# Designing an antibody Fv against a bacterial DNA repair protein

The target was a bacterial DNA repair protein: MNSLKYKGYIARIDFDPEDEIFVGRVVGIKDIIGFHGESAKELRQAFEEAVDHYLASCKELNIKPQKSFSGKFVIRLSPEIHEKVALAAAETHKSLNSWIEDVLRTHVKVT

The starting Fv (heavy-chain residues prefixed H:, light-chain residues L:, target residues unprefixed, each chain numbered sequentially) was: VH: EVQLVESGGDLVKPGGSLKLSCAASGFTFRKYYMSWVRQTPDKRLEWVATIRSRRGRTYYPDSVKGRFTISRDNAKNTLYLQMSSLKSEDSAMYYCARLRYYYSIYFDYWGQGTLVTVSA VL: DIVMTQSPSSLTVTAGEKVTMSCTSSQSLYYYFWGVNLLTWYQQKPGQPPKVLIYWASTRYSGVPDRFTGSGSGTDFTLTISSVQAEDLAVYYCQNTRSKITTFGGGTKLELK

Co-folded model of the target and the binder:
């Protein structure tokens, strides 16, 4: 996956064949923050400029910036799966979070 | 409050040169892309130039490319437009404008404008 | 360059009426990578610079009254004012922001009887 990172924001990149330029979009937030460049260096600079602009705009409007990924989310599990995961974590001397993260890490890396 | 104040508009002869300035305040100037947009006497709007926030990448339509140069001084919060080889069709009100969200190129704040008249 | 065409060139209406004006582009303004139509509407009152009303075809800029609605997609876009007020006397411009060379429509002048 082609991506850029800056100040806790992640962007996906692509090529626009119509304008013959590289384009990017910040992911993991509701707002749409786009940027473009004619080279890899220009694209990275445009990404950093777009993030800095977004943060400055949020400050100007007294709005809390959205964050791409906090590392926190809520899942709902059946009671049976919840119990099995808790027991598996205890068997390996890990917290619930640590055990779950290890499992998720294996799956995201494989793909 | 965001303010953009243009200056330097004047009456000039064809072939002449002129430098416009735009003083910016009320926002973090160095973090915004800036543009010049002009409005001709018939009230049509025409984009003239854009400059990126950090480094000197600039963009122009063919109508002014090679004759106009946009620049900025982030330490002085000032945007410039150097115009040369002026033609009668360059007569317009010249607006300094701030861009929001880089690729969209929409102008969320405009100055009051400075008038340029090119006439023999 | 993408040519932007606005119609009508002027409108005269009574306060409280619904007004609709059109903007068409020579090429689609939909940008699938960002999922938006890259069209912006501006209002220019007499003696003032333009002021942004709507971006991405349908998103109101902060502070813009609910009576202003942008709609459409692709090549056909509409600005609607649901109940015209005296302060809405202005020229309205659309702008293509899809291409590197941004272009404006010729404007629609709104006048009150």
């Amino acid at each position: 996956m082609n991506s850029l990172k800056y100040k806790g924001y992640i962007a996906r990149i692509d090529f626009d064949p119509e304008d013959e330029i590289f384009v990017g979009r910040v992911v993991g937030i509701k707002d749409i923050i786009g940027f473009h460049g004619e080279s890899a260096k220009e694209l990275r600079q445009a990404f950093e400029e777009a993030v800095d602009h977004y943060l400055a705009s949020c400050k100007e409007l007294n709005i809390k910036p959205q964050k791409s990924f906090s590392g926190k989310f809520v899942i709902r599990l059946s009671p049976e799966i919840h119990e099995k995961v808790a027991l598996a974590a205890a068997e390996t001397h890990k917290s619930l979070n640590s055990w779950i993260e290890d499992v998720l890490r294996t799956h995201v890396k494989v793909t | 409050e965001v303010q953009l104040v243009e200056s330097g508009g004047d009456l000039v002869k064809p072939g002449g040169s002129l430098k416009l300035s735009c003083a910016a305040s009320g926002f973090t100037f160095r973090k915004y892309y800036m543009s010049w947009v002009r409005q001709t006497p018939d009230k049509r709007l025409e984009w003239v130039a854009t400059i990126r926030s950090r480094r000197g990448r600039t963009y122009y339509p063919d109508s002014v490319k090679g004759r106009f140069t946009i620049s900025r001084d982030n330490a002085k919060n000032t945007l410039y437009l150097q115009m040369s080889s002026l033609k009668s069709e360059d007569s317009a009100m010249y607006y300094c404008a701030r861009l929001r969200y880089y690729y969209s190129i929409y102008f969320d704040y405009w100055g009051q404008g400075t008038l340029v008249t090119v006439s023999a | 360059d993408i040519v932007m065409t606005q119609s009508p060139s002027s409108l005269t209406v009574t306060a409280g009426e619904k007004v609709t004006m059109s903007c068409t582009s020579s090429q689609s303004l939909y940008y699938y990578f960002w999922g938006v139509n890259l069209l912006t509407w501006y209002q220019q009152k007499p003696g003032q610079p333009p002021k942004v009303l709507i971006y991405w075809a349908s998103t109101r800029y902060s502070g813009v009254p609910d009576r202003f609605t942008g709609s459409g997609s692709g090549t056909d876009f509409t600005l609607t004012i649901s109940s015209v007020q005296a302060e809405d006397l202005a020229v309205y411009y659309c702008q293509n922001t899809r291409s590197k060379i941004t272009t404006f429509g010729g404007g629609t002048k709104l006048e009150l009887k």

All structures and outcomes here came from computer prediction, not from laboratory measurement.

1. For predicted binding to the target, H:Arg55Ser was beneficial. The arginine, in CDR-H2, had made no lasting contact, whereas the serine hydrogen-bonded to Glu49 on a target helix through both its side chain and its backbone. A short hydroxyl side chain probably suited this nearby carboxylate better than a long one, despite arginine's complementary charge. The swap was carried forward into the parent sequence, the best design so far and the basis of the next candidate.

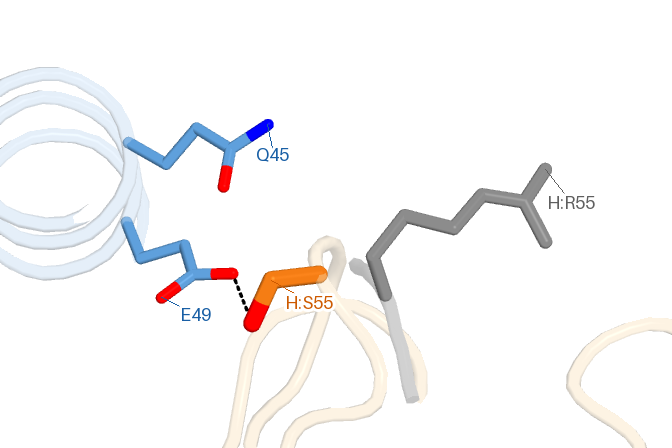
H:Arg55Ser is shown with the old side chain in gray, the new one in orange, and target Gln45 and Glu49 in blue. Only one of the repeated predictions is pictured each time, with dashes for its possible hydrogen bonds; a bond that most other predictions lack is treated as absent in the text.

2. In the H:Tyr102Pro candidate, the binder's modelled hold on the target was much stronger. This CDR-H3 position had rested against target Ile32 as tyrosine, and as proline it lay against Ala50 and His53 on the helix. L:Tyr31 and L:Trp34 also gained packing with target Val23. Proline restricts the backbone and offers a compact nonpolar ring, so it may have shaped the loop to fit the helix. The swap entered the parent sequence.

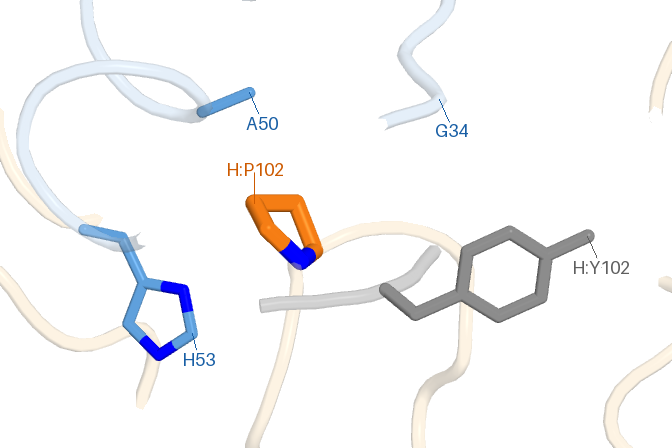
H:Tyr102Pro is shown near target Gly34, Ala50 and His53, with the old binder superimposed on the new pose.

3. H:Arg52Tyr gave a far worse predicted binder. The CDR-H2 arginine had hydrogen-bonded to both the backbone and the side chain of His36, on a target strand. Tyrosine found no stable partner, the binder shifted, and H:Lys31 lost its packing against target Asp52 and Ala56. Arginine's flexible reach and multiple hydrogen-bond donors may have helped to fix the pose. The parent sequence was retained.

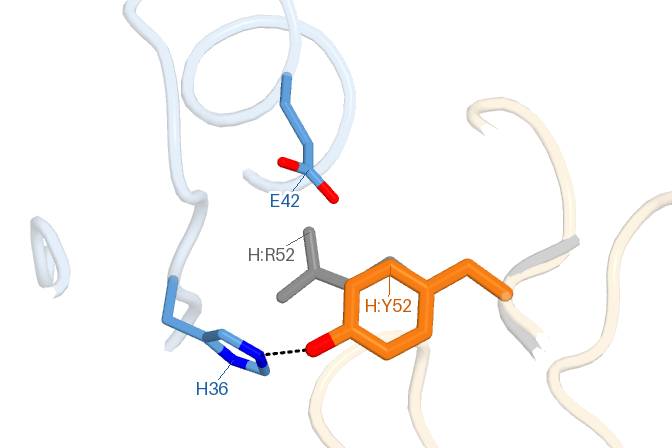
H:Arg52Tyr is shown near target His36 and Glu42, with the old binder superimposed on the new pose.

4. The candidate combining H:Arg54Trp, H:Ser55Asp and H:Tyr103Ser was predicted to lower affinity. H:Arg54 had formed a salt bridge with target Glu48, and both it and H:Ser55 had hydrogen-bonded to Glu49. In a shifted pose, the tryptophan met target Glu38 and Glu42 instead, while the aspartate only grazed Glu38. In CDR-H3, serine kept little of the tyrosine's packing against target Gly34 and His36. Removing a positive charge and adding a negative one beside an acidic surface plausibly hurt, but the effects could not be separated. None of the swaps was kept.

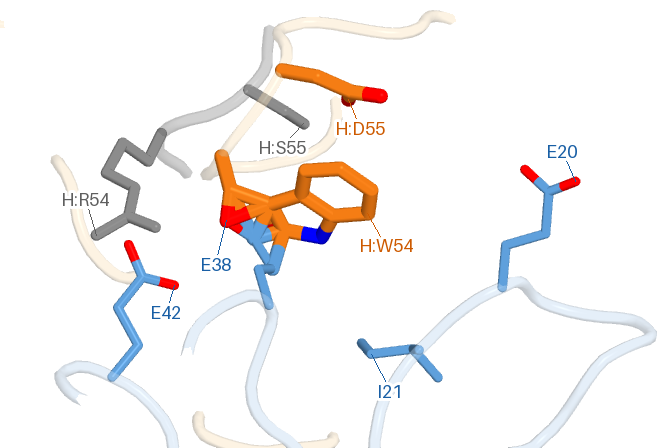
H:Arg54Trp and H:Ser55Asp are shown near target Glu20, Ile21, Glu38 and Glu42, with the old binder superimposed on the new pose.

5. Under H:Arg30Ser, H:Arg54Ser and L:Lys100Arg, the computed interface became stronger. Neither residue at H:30 engaged the target. H:Ser54 gave up the salt bridge to target Glu48 but kept the packing and backbone hydrogen bond with Glu49. In CDR-L3, L:Arg100 preserved the salt bridge to target Glu38 and added packing against Ile21, while H:Lys31 gained a salt bridge to Asp52. The placement of positive charge thus seemed to matter more than its amount, although no single swap could be credited. All three joined the parent sequence.

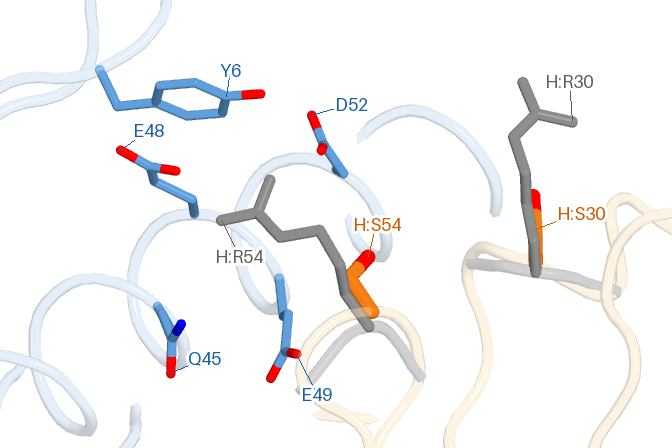
H:Arg54Ser and H:Arg30Ser are shown with target Tyr6, Gln45, Glu48, Glu49 and Asp52.

6. For expected binding, the combination of H:Tyr32Phe, H:Tyr33Met and H:Ser54Leu was harmful. In CDR-H1, phenylalanine stayed against target His53 but lacked the hydroxyl that had bonded to Glu60. Methionine lost the hydrogen bond and packing that H:Tyr33 had made with target Glu49. Leucine kept the serine's contacts and also reached target Gln45, and H:Arg52 gained a salt bridge to Glu49 while losing its bond to the His36 side chain. The rearrangement around Glu49 was one possible cause of the decline. The candidate was dropped.

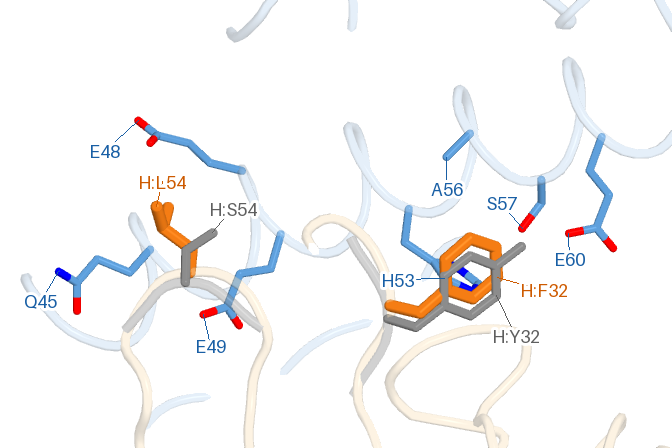
H:Tyr32Phe and H:Ser54Leu are shown with target residues including Gln45, Glu49, His53 and Glu60.

7. In the L:Tyr31Gln candidate, the predicted hold on the target was essentially unchanged. Glutamine preserved this CDR-L1 position's hydrogen bond to target Asp16 but lost the ring's packing against Val23, while other contacts came and went elsewhere. An amide apparently served about as well as a phenol beside this carboxylate. The parent sequence kept its tyrosine.

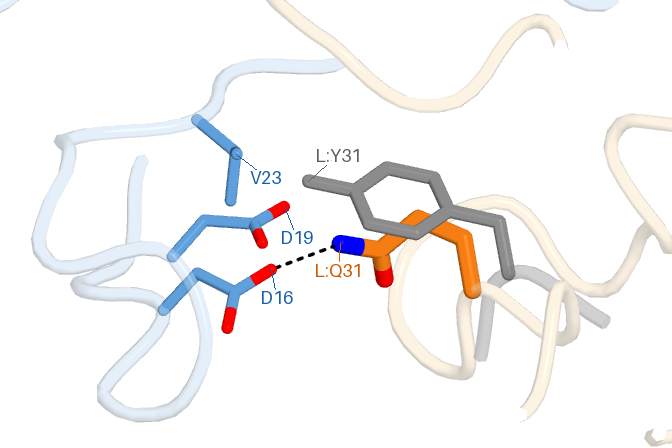
L:Tyr31Gln is shown with target Asp16, Asp19 and Val23.

8. H:Tyr32Phe alone brought no appreciable change in computed binding. The ring still lay against target His53, and the hydrogen bond to Glu60 disappeared. The hydroxyl therefore seemed dispensable, which suggested that the loss in candidate 6 had involved the other swaps. The parent sequence stayed as it was.

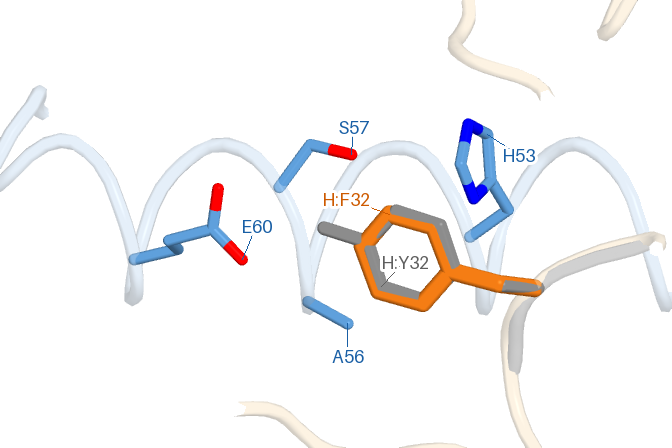
H:Tyr32Phe is shown with target His53, Ala56, Ser57 and Glu60.

9. The L:Ile101Thr candidate was predicted to preserve affinity. Neither side chain at this CDR-L3 position made a persistent contact with the target, so exchanging a nonpolar branched residue for a polar one presumably had little to disturb. The swap was not adopted from this candidate.

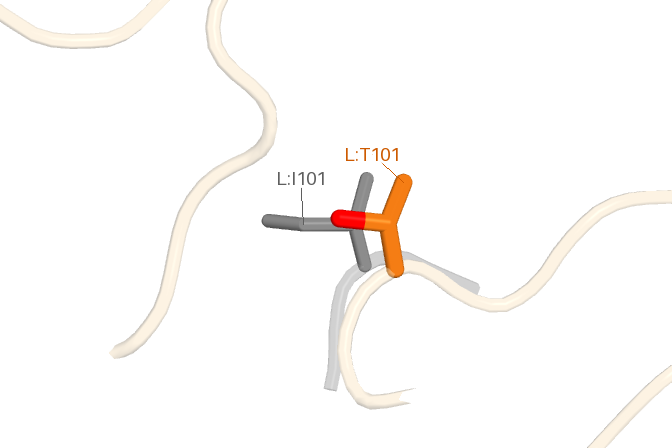
L:Ile101Thr is shown with no target residue near enough to be drawn.

10. Under H:Tyr101Phe, the modelled interface became neither clearly stronger nor weaker. The CDR-H3 tyrosine had packed against target Ala50 and His53, with a hydrogen bond from its backbone to His53. Phenylalanine only brushed Ile32 and His53, and the contacts did not explain why this loss cost so little. Tyrosine remained in the parent sequence.

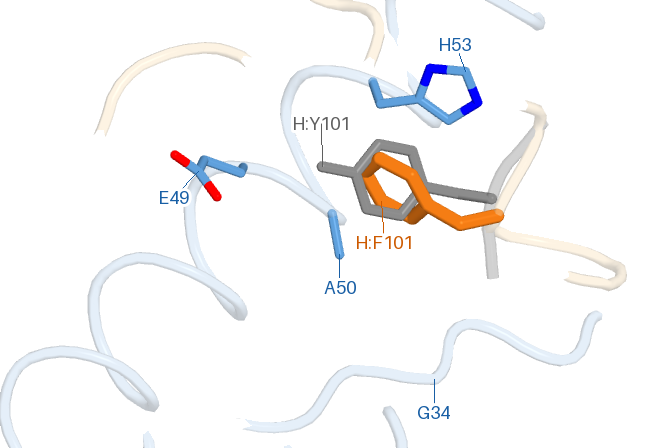
H:Tyr101Phe is shown with target Gly34, Glu49, Ala50 and His53.

11. For predicted binding, H:Lys31Tyr, H:Tyr32Gln and L:Arg98Tyr together were very harmful. H:Tyr31 kept the lysine's packing against target Asp52 and Ala56 but could not replace its salt bridge to Asp52. Likewise, L:Tyr98 exchanged salt bridges with target Glu18 and Asp19 for hydrogen bonds to Asp16 and Asp19. H:Gln32 touched and hydrogen-bonded to target His53, but had no aromatic ring and no bond to Glu60. Lost charge pairing at separate acidic patches probably contributed, as the missing ring may have. The swaps were discarded.

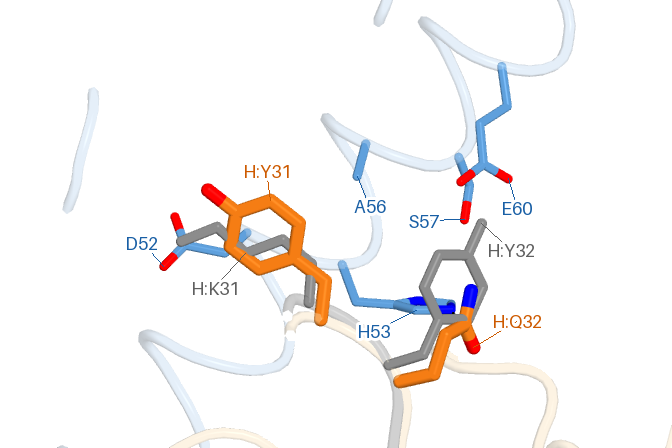
H:Lys31Tyr and H:Tyr32Gln are shown with target Asp52, His53, Ala56, Ser57 and Glu60.

12. In the candidate with H:Ser55Ala, H:Arg100Tyr and H:Tyr101Arg, the expected hold on the target was weaker. Alanine, lacking a hydroxyl, lost the serine's contacts with target Gln45 and Glu49. H:Tyr100 traded a hydrogen bond to target Ser57 for one from its backbone to His53. H:Arg101 left the helix to form a salt bridge with target Asp31 and a bond to the Ile32 backbone. New salt bridges here and at H:Arg52 apparently did not offset the losses, and the parent sequence was retained.

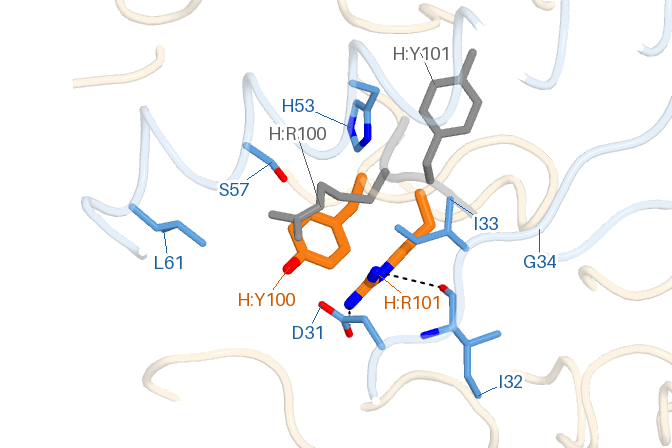
H:Tyr101Arg and H:Arg100Tyr are shown with target residues including Asp31, Ile32, His53 and Ser57.

13. H:Tyr103Phe with L:Leu38Gln and L:Ile101Thr gave a better predicted binder. The tyrosine had leaned on target His36, whereas phenylalanine settled against Ile32 and Gly34, a surface suited to a nonpolar ring. H:Pro102 also regained packing with target Ala50. Neither light-chain position engaged the target before or after, and L:Ile101Thr alone had been neutral. The phenylalanine offered the most direct explanation, but an indirect effect of the light-chain swaps could not be excluded. All three were carried into the parent sequence.

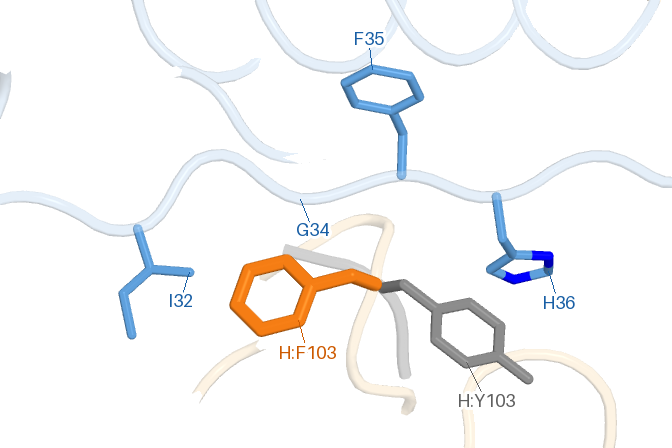
H:Tyr103Phe is shown with target Ile32, Gly34, Phe35 and His36.

14. The H:Arg52Gly candidate was predicted to lower affinity sharply. Removing the side chain erased the hydrogen bonds to target His36 and left only a glancing contact with Glu49. H:Arg57 also lost its salt bridge to target Glu38. Since both bulky tyrosine and tiny glycine had fared badly here, the likely requirement was arginine's particular hydrogen bonding. The arginine stayed.

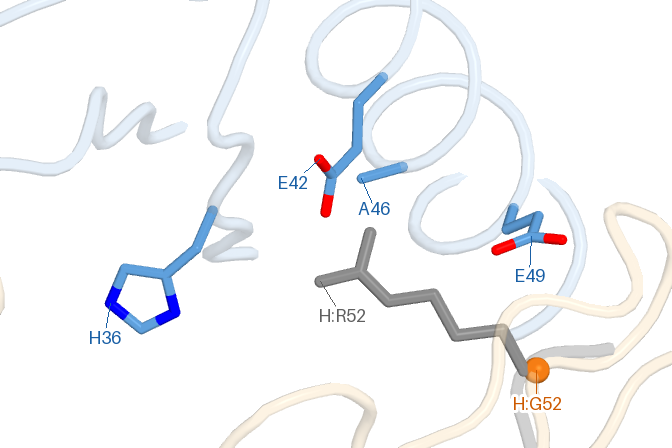
H:Arg52Gly is shown with target His36, Glu42, Ala46 and Glu49.

15. Under H:Tyr32Ser, H:Arg52Tyr and H:Arg100Glu, the computed interface became far weaker. H:Ser32 lost the tyrosine's contacts with target His53, Ser57 and Glu60, and H:Glu100 lost the backbone hydrogen bond to His53. H:Tyr52 lay against target Glu38 instead of bonding to His36, and the binder moved. H:Arg52Tyr had been very damaging alone in an earlier parent sequence, so it may have accounted for much of this loss. None of the swaps was kept.

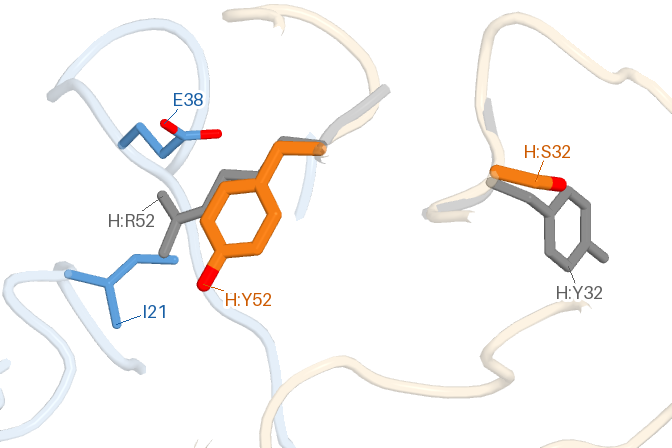
H:Arg52Tyr and H:Tyr32Ser are shown with target Ile21 and Glu38, with the old binder superimposed on the new pose.

16. For modelled binding to the target, H:Tyr32Leu was harmful. Leucine still touched target His53 but lost the packing against Ser57 and the hydrogen bond to Glu60. Phenylalanine had earlier given up that same bond without clear cost, so the flat aromatic ring was probably the feature that mattered. The parent sequence kept its tyrosine.

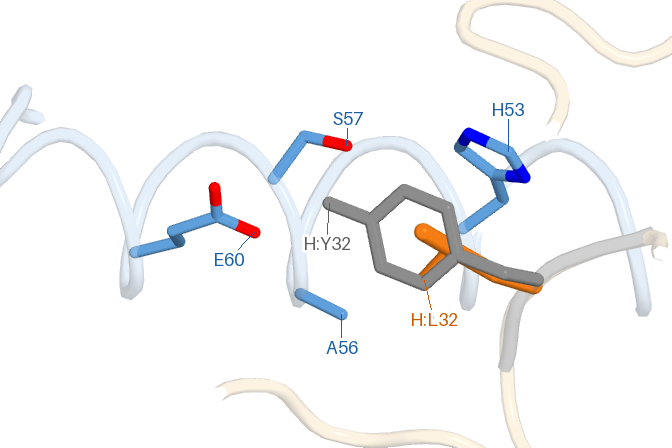
H:Tyr32Leu is shown with target His53, Ala56, Ser57 and Glu60.

The best design overall was candidate 13: VH: EVQLVESGGDLVKPGGSLKLSCAASGFTFSKYYMSWVRQTPDKRLEWVATIRSSSGRTYYPDSVKGRFTISRDNAKNTLYLQMSSLKSEDSAMYYCARLRYPFSIYFDYWGQGTLVTVSA VL: DIVMTQSPSSLTVTAGEKVTMSCTSSQSLYYYFWGVNQLTWYQQKPGQPPKVLIYWASTRYSGVPDRFTGSGSGTDFTLTISSVQAEDLAVYYCQNTRSRTTTFGGGTKLELK

It carried H:Arg30Ser, H:Arg54Ser, H:Arg55Ser, H:Tyr102Pro, H:Tyr103Phe, L:Leu38Gln, L:Lys100Arg and L:Ile101Thr. It was predicted to bind far better than the starting Fv, and its interface was modelled with confidence.

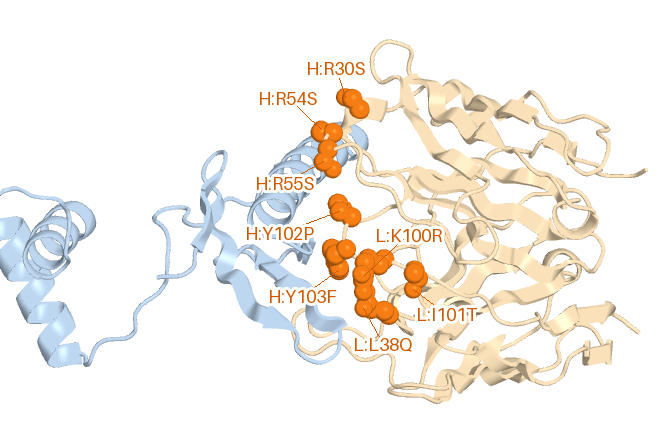
The whole final complex is shown with the target in pale blue, the binder in pale orange, and the side chains that differ from the start as orange spheres.

Along the target's helical face, the predictions favored a small hydrogen-bonding serine at H:55 beside Glu49, a proline at H:102 against Ala50 and His53, and an aromatic ring at H:32 against His53. At target His36, they strongly favored arginine at H:52. Each of these preferences rested on single swaps. Support for serine at H:54, phenylalanine at H:103 and arginine at L:100 came only from combinations.

The favored interface also paired positive side chains with specific target acids: H:Lys31 with Asp52, H:Arg57 with Glu38 and Glu42, H:Arg98 with Glu60, L:Arg98 with Asp19, and L:Arg100 with Glu38. H:Tyr33 bonded to Glu49, while the aromatic L:Phe33, L:Trp34 and L:Trp56, which were never varied, covered the target's strands and Ile32. The predictions argued against replacing H:Arg52 or removing the ring at H:32. Less directly, they argued against giving up the salt bridges of H:Lys31 and L:Arg98, or the hydrogen bonds from H:Tyr33 and H:Ser55 to target Glu49.